# Reading a nanobody interface on an ArnR1-like winged helix-turn-helix protein

The binder, a nanobody, covers a patch of helices, strands and loops on an ArnR1-like winged helix-turn-helix domain-containing protein from the TACK group. This surface mixes nonpolar side chains with positively charged ones.

Target sequence: MSVLMDAHLRILRRLERAGPEGVVASELIPDRVAREFVLKYLASKGLIVRRRKFRGERVFITTKGLVLLRDYGDGVT

Starting nanobody: QVQLQESGGGLVQAGGSLRLSCAASGSTSGINNMGWYRQAPGKEREQVAGILNIGSTWYADSVKGRFTISRDNDTVYLQMNSLKPEDTAVYYCAASTNDYWPPEDEMDYWGQGTQVTVSS

Here is the predicted structure of the unmutated complex.
Amino acid sequence: MSVLMDAHLRILRRLERAGPEGVVASELIPDRVAREFVLKYLASKGLIVRRRKFRGERVFITTKGLVLLRDYGDGVT
Amino acid sequence: QVQLQESGGGLVQAGGSLRLSCAASGSTSGINNMGWYRQAPGKEREQVAGILNIGSTWYADSVKGRFTISRDNDTVYLQMNSLKPEDTAVYYCAASTNDYWPPEDEMDYWGQGTQVTVSS
């Protein structure tokens, strides 16, 4: 578990593109059970923050998550 | 307490360039991100660009390829090239202590704004 799965990286890249607006958690991962499992894991690694807003929970990528994406981007090529 | 002072606004012809500056002063050690917002007449204020202490940047789609945000210590710049009339707005500098790019309602500090007018 030292290497993130492709699904985790796709979520982080979507959050990177969203920037300061973040993404509504249910739009990010529609299935409630999978959503809680994945988001709790990513938050526990410090890669995301979760905020409850008036219209539901929004998810944002952290500085640590951005650094991780940069490192994995170099490894793709 | 942090204070943000914008400068560099003005009137410019379409296709022209302007460089905005935002100097942060006061207790700036906790600031992790800074950015530029703009508000055109009759429109909602929108974030244009942001920069984190780690150097990562973000741009709204409407300005990608034309605007560049950069930072030198406690001063943040917005280089605006290929300006269009729709870029006309009051531009605001904002700063936050969050270690992510926060939404507008979580920005901690705001400047007074500087007018940018792009004539056709």

Residues are numbered sequentially along each chain, without an antibody numbering scheme. On the target, the patch includes a loop carrying G19 and P20, strand residues V49, R51 and F60, loop residue K53, and a helix carrying T63, L66 and V67. The nanobody meets it mainly through its CDR2 and CDR3 loops.

All structures and binding outcomes here are computed predictions, and none has been measured. Each variant makes one substitution in the best design so far and is compared with that design.

## 1. D99N

D99N in CDR3 ranks about level with the starting design. The binder's D99 hydrogen bonds to target T63 through its backbone. Asparagine removes the negative charge and keeps the backbone-to-backbone bond, though a further bond to T63 is lost. The starting design stays.

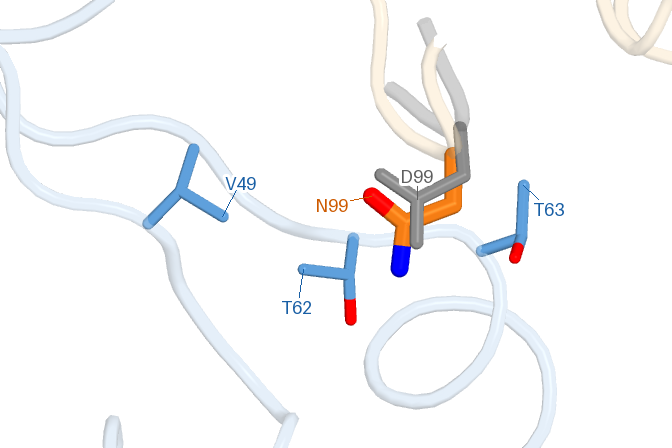
D99N near target V49, T62 and T63, with the old side chain gray, the new one orange and target residues blue. These views use one predicted model apiece and draw its polar contacts as dashes; the text goes by what most predictions agree on, which may be fewer bonds.

## 2. W101T

With W101T in CDR3, the modelled interaction gets weaker. The tryptophan rests against target G19 and P20, whereas the threonine variant cannot be placed reliably on the target. A small, polar side chain may cover this nonpolar loop poorly.

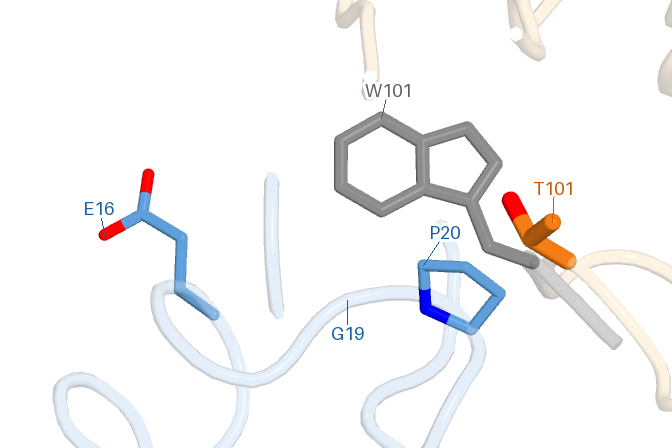
W101T beside target E16, G19 and P20.

## 3. S56L

S56L in CDR2 scores below the starting design. The serine only grazes target L66. Leucine could in principle add hydrophobic contact, but the model finds no dependable binding arrangement, leaving the cause unclear.

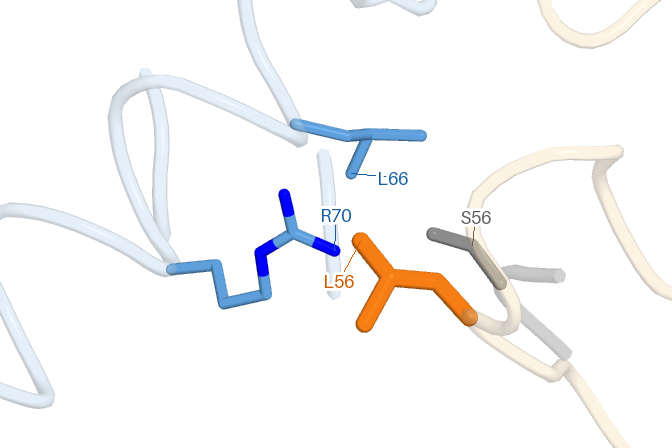
S56L with target L66 and R70.

## 4. D99H

D99H leaves the ranking essentially unchanged and is not kept. Histidine preserves the backbone hydrogen bonding to target T63. Main-chain atoms make these bonds, which may be why such a different side chain is tolerated.

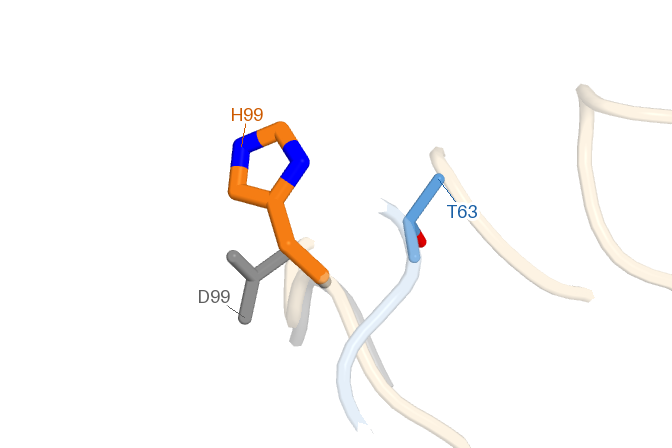
D99H next to target T63.

## 5. Y100K

The modelled interface deteriorates with Y100K in CDR3. The tyrosine lies against target V49 and F60 and hydrogen bonds to R51, while the lysine variant has no trustworthy placement. Losing the ring and bringing a positive charge near R51 could both contribute.

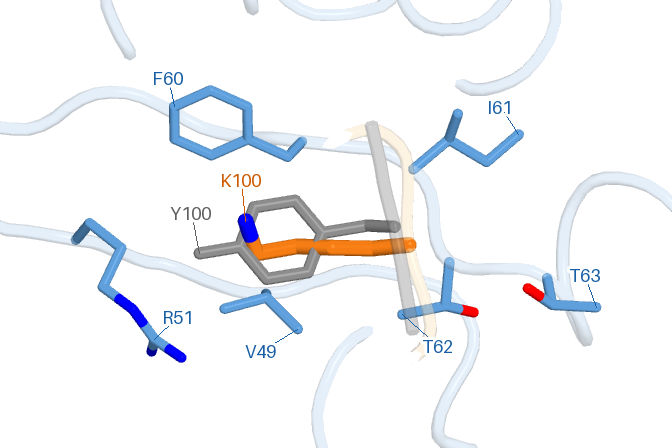
Y100K among target V49, R51, F60, I61, T62 and T63.

## 6. I54F

I54F in CDR2 ranks worse than the starting design. Isoleucine fits against T63 and V67 on the target helix. Phenylalanine is also hydrophobic, but its larger, flat ring may not suit the space, an uncertain reading because the variant's position on the target is unresolved.

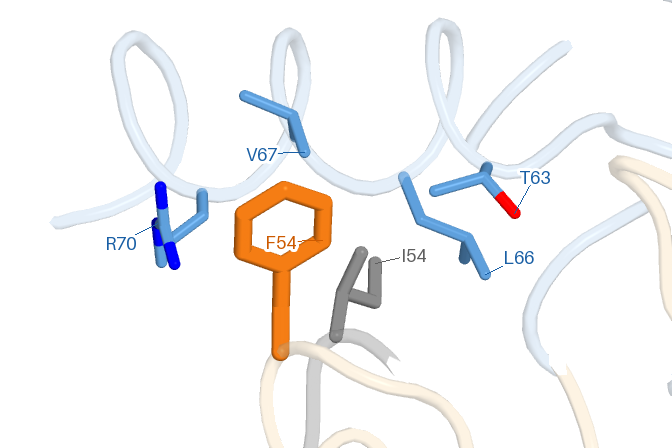
I54F facing target T63, L66, V67 and R70.

## 7. W101L

W101L scores far above the starting design and becomes the best design so far. Leucine keeps contact with target P20 but gives up G19, and the salt bridge from binder E106 to target R51 disappears. These losses do not explain the gain. Given the threonine result, one inference is that the site suits a hydrophobic side chain of medium size.

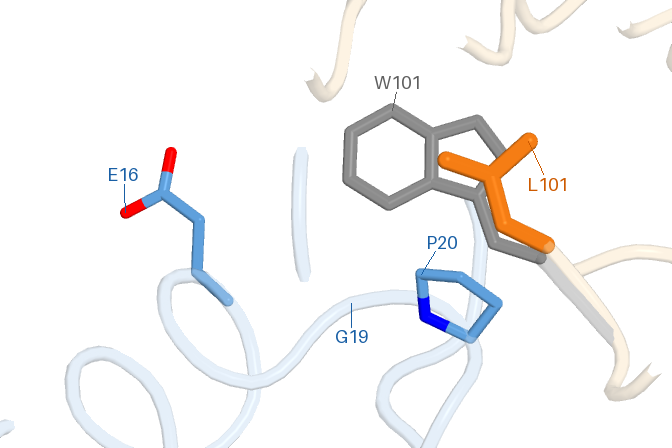
W101L beside target E16, G19 and P20.

## 8. D99N

Added to the L101 design, D99N ranks better, and both substitutions are carried forward. Asparagine retains the backbone bond to target T63 and adds contact with T62, while binder E106 regains its salt bridge to target R51. The same substitution made little difference alongside W101, so its value appears to depend on the rest of the loop.

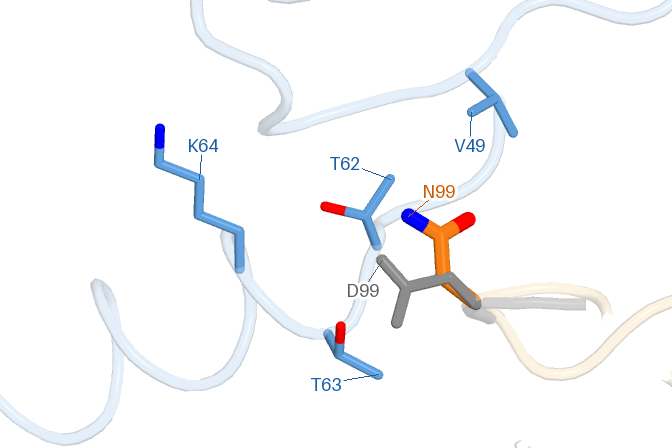
D99N near target V49, T62, T63 and K64.

## 9. P103G

P103G in CDR3 makes the modelled interaction much weaker. Proline sits against the ring of target F60, whereas glycine loses that contact and only brushes P20. Glycine also frees the backbone, which may let the loop drift from a useful shape.

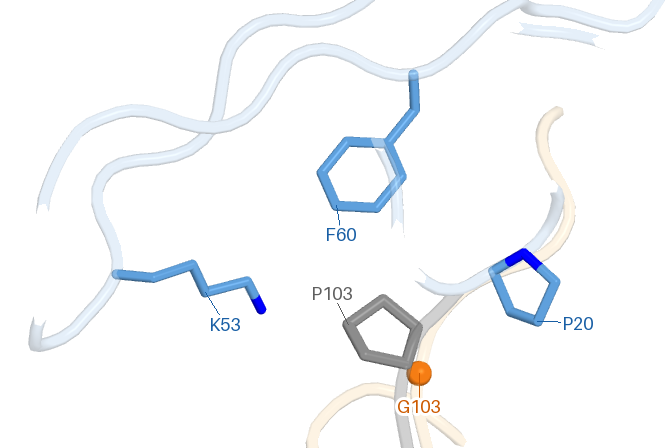
P103G with target P20, K53 and F60.

## 10. Y100F

Y100F ranks about the same as the best design so far, so tyrosine stays. Phenylalanine lacks the hydroxyl and loses the hydrogen bond to target R51, but lies against V49, R51 and F60. Together with the lysine result, this suggests that the ring matters more than the hydrogen bond.

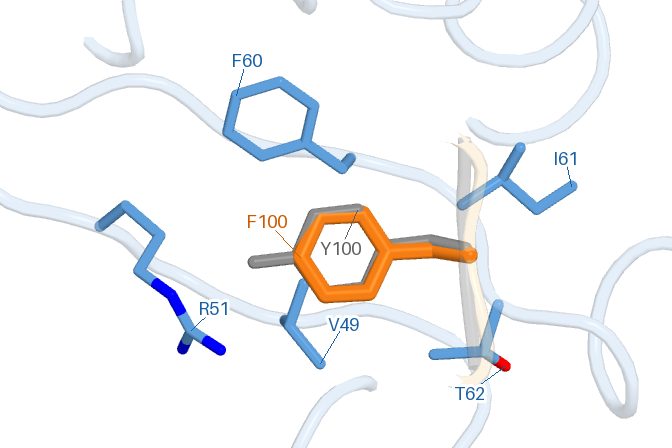
Y100F among target V49, R51, F60, I61 and T62.

## 11. L52V

L52V in CDR2 scores below the best design so far. Leucine reaches target T63, while the shorter valine merely skims L66. Binder W58 gains a hydrogen bond to the backbone of target R17, apparently too little to make up for the lost contact.

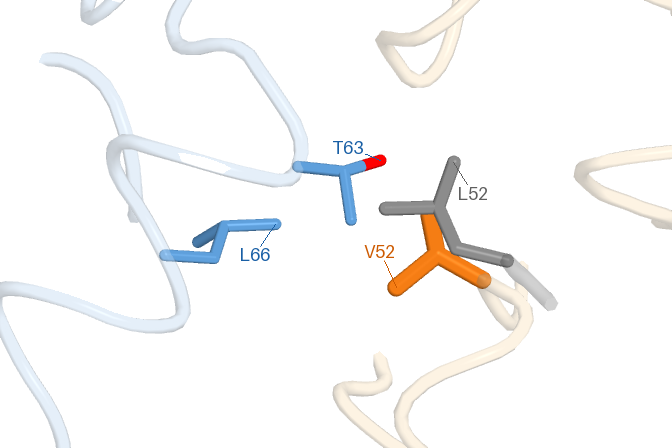
L52V near target T63 and L66.

## 12. N99G

With N99G, the modelled interface deteriorates sharply. Asparagine contacts target T62 and bonds to the T63 backbone, but the glycine variant yields no reliable complex. Aspartate, asparagine and histidine all support that bond, so glycine's flexibility may make it harder to hold in place.

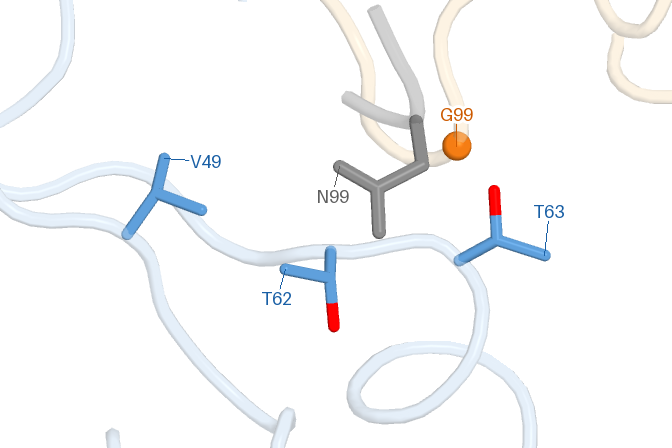
N99G near target V49, T62 and T63.

## 13. E106A

E106A in CDR3 ranks worse. Glutamate forms salt bridges with target R51 and K53, whereas alanine hardly reaches R51. Binder D105 picks up a salt bridge to R51, but binder Y100 loses its hydrogen bond there. The neighboring acid seems unable to compensate fully.

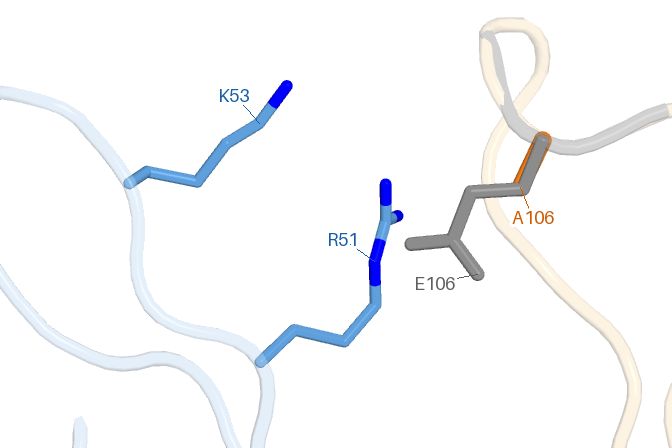
E106A facing target R51 and K53.

## 14. P103I

P103I scores far below the best design so far. Isoleucine contacts target P20, and proline's contact with F60 is gone. Since both glycine and this bulkier hydrophobic residue fare badly, proline's particular shape and backbone restraint probably matter.

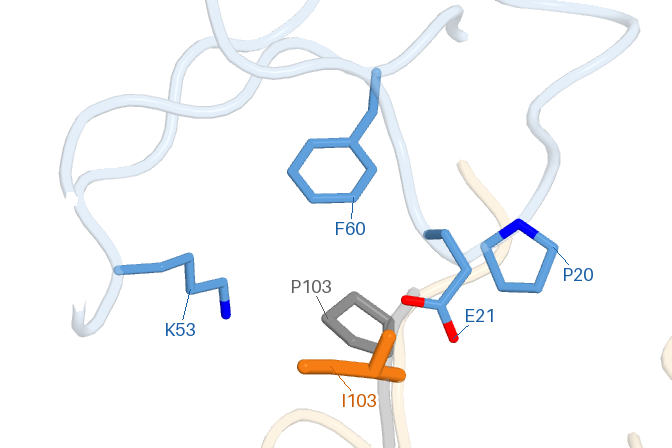
P103I with target P20, E21, K53 and F60.

## 15. D105N

The modelled interaction gets weaker with D105N in CDR3. The salt bridge to target K53 becomes a hydrogen bond from a neutral amide, while binder W58 gains a bond to the target R17 backbone. The two side chains are close in size, which points to charge as the useful feature.

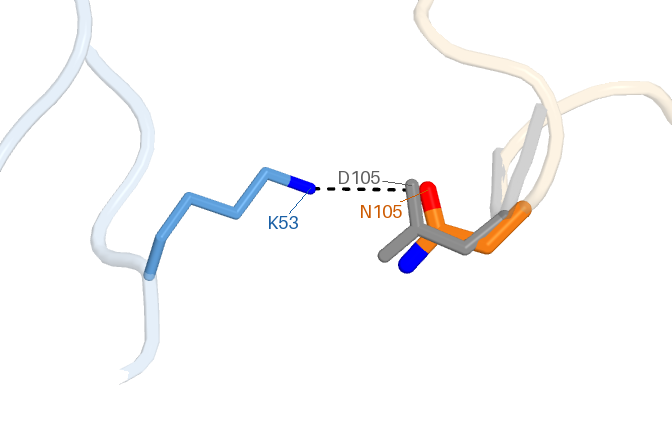
D105N next to target K53.

## 16. P102Y

P102Y in CDR3 ranks far worse. The proline makes only marginal contact with target P20, yet the tyrosine variant has no convincing placement. Proline may serve to shape the loop, or tyrosine may simply be too bulky.

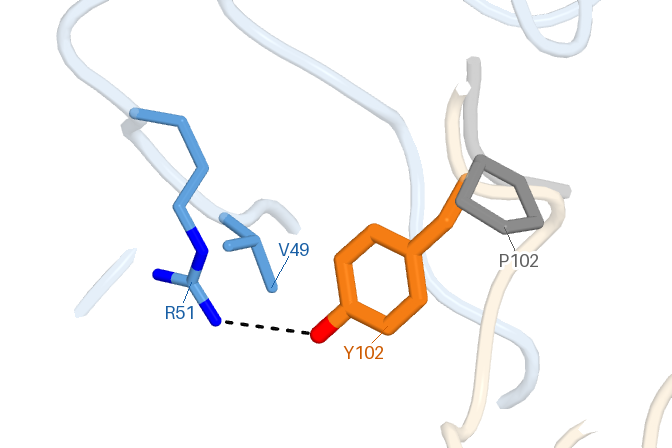
P102Y with target V49 and R51.

## 17. W58Y

W58Y in CDR2 makes the modelled interaction much weaker. Both rings lie against target G19 and P20, so the contacts do not account for the drop. Tryptophan's broader ring system may cover this loop more completely.

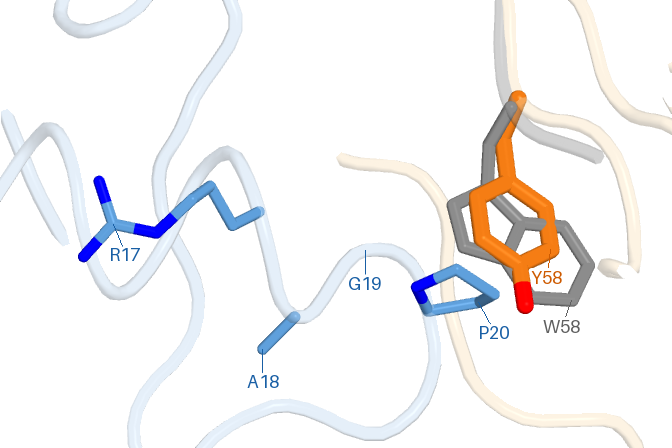
W58Y against target R17, A18, G19 and P20.

## 18. E106Q

E106Q scores below the best design so far. Glutamine has nearly the shape of glutamate, but loses the salt bridges to target R51 and K53 and keeps only a faint contact with R51. As with alanine, the missing negative charge is the likely cause.

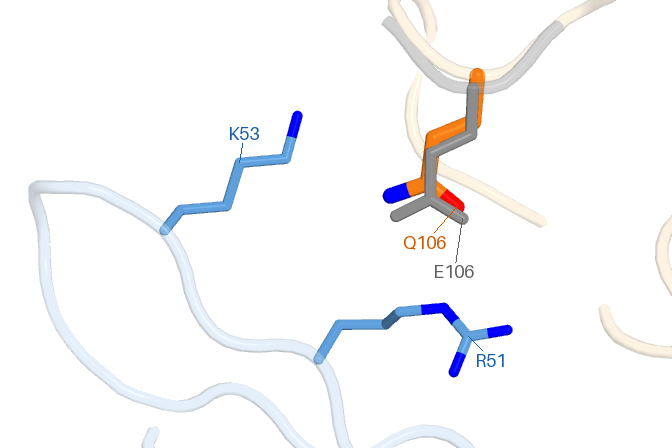
E106Q facing target R51 and K53.

## The resulting design

The best design overall is variant 8, which carries W101L and D99N. It ranks far better than the starting nanobody, and its interface is predicted with confidence.

Final nanobody: QVQLQESGGGLVQAGGSLRLSCAASGSTSGINNMGWYRQAPGKEREQVAGILNIGSTWYADSVKGRFTISRDNDTVYLQMNSLKPEDTAVYYCAASTNNYLPPEDEMDYWGQGTQVTVSS

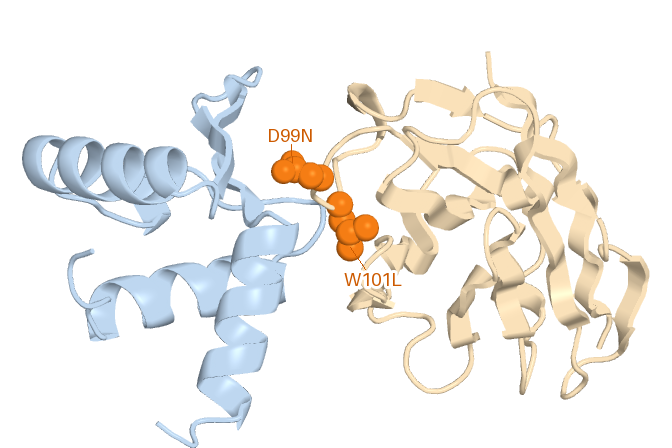
The whole final complex, with the target pale blue, the binder pale orange and the side chains that differ from the start as orange spheres.

## What this target wants from a binder

The predictions favor nonpolar cover of the target's G19 and P20 loop, with tryptophan at binder position 58 and leucine at 101. Framework Q47 also touches P20, but its role is untested. Against the target's T63 helix, they favor leucine at 52 and isoleucine at 54 over valine and phenylalanine respectively, and serine over leucine at nearby 56.

In CDR3, the preferred pattern is asparagine at 99, bonded through its backbone to target T63, and an aromatic ring at 100 against target V49 and F60. Prolines are favored at 102 and 103, the latter meeting F60. The acidic D105 and E106 complement the target's positive K53 and R51.

The predictions argue against neutralizing those acids, replacing the prolines, or placing glycine at 99, lysine at 100, threonine at 101 or tyrosine at 58. Across this surface, they favor matching side-chain shape and charge to each site over simply adding bulk.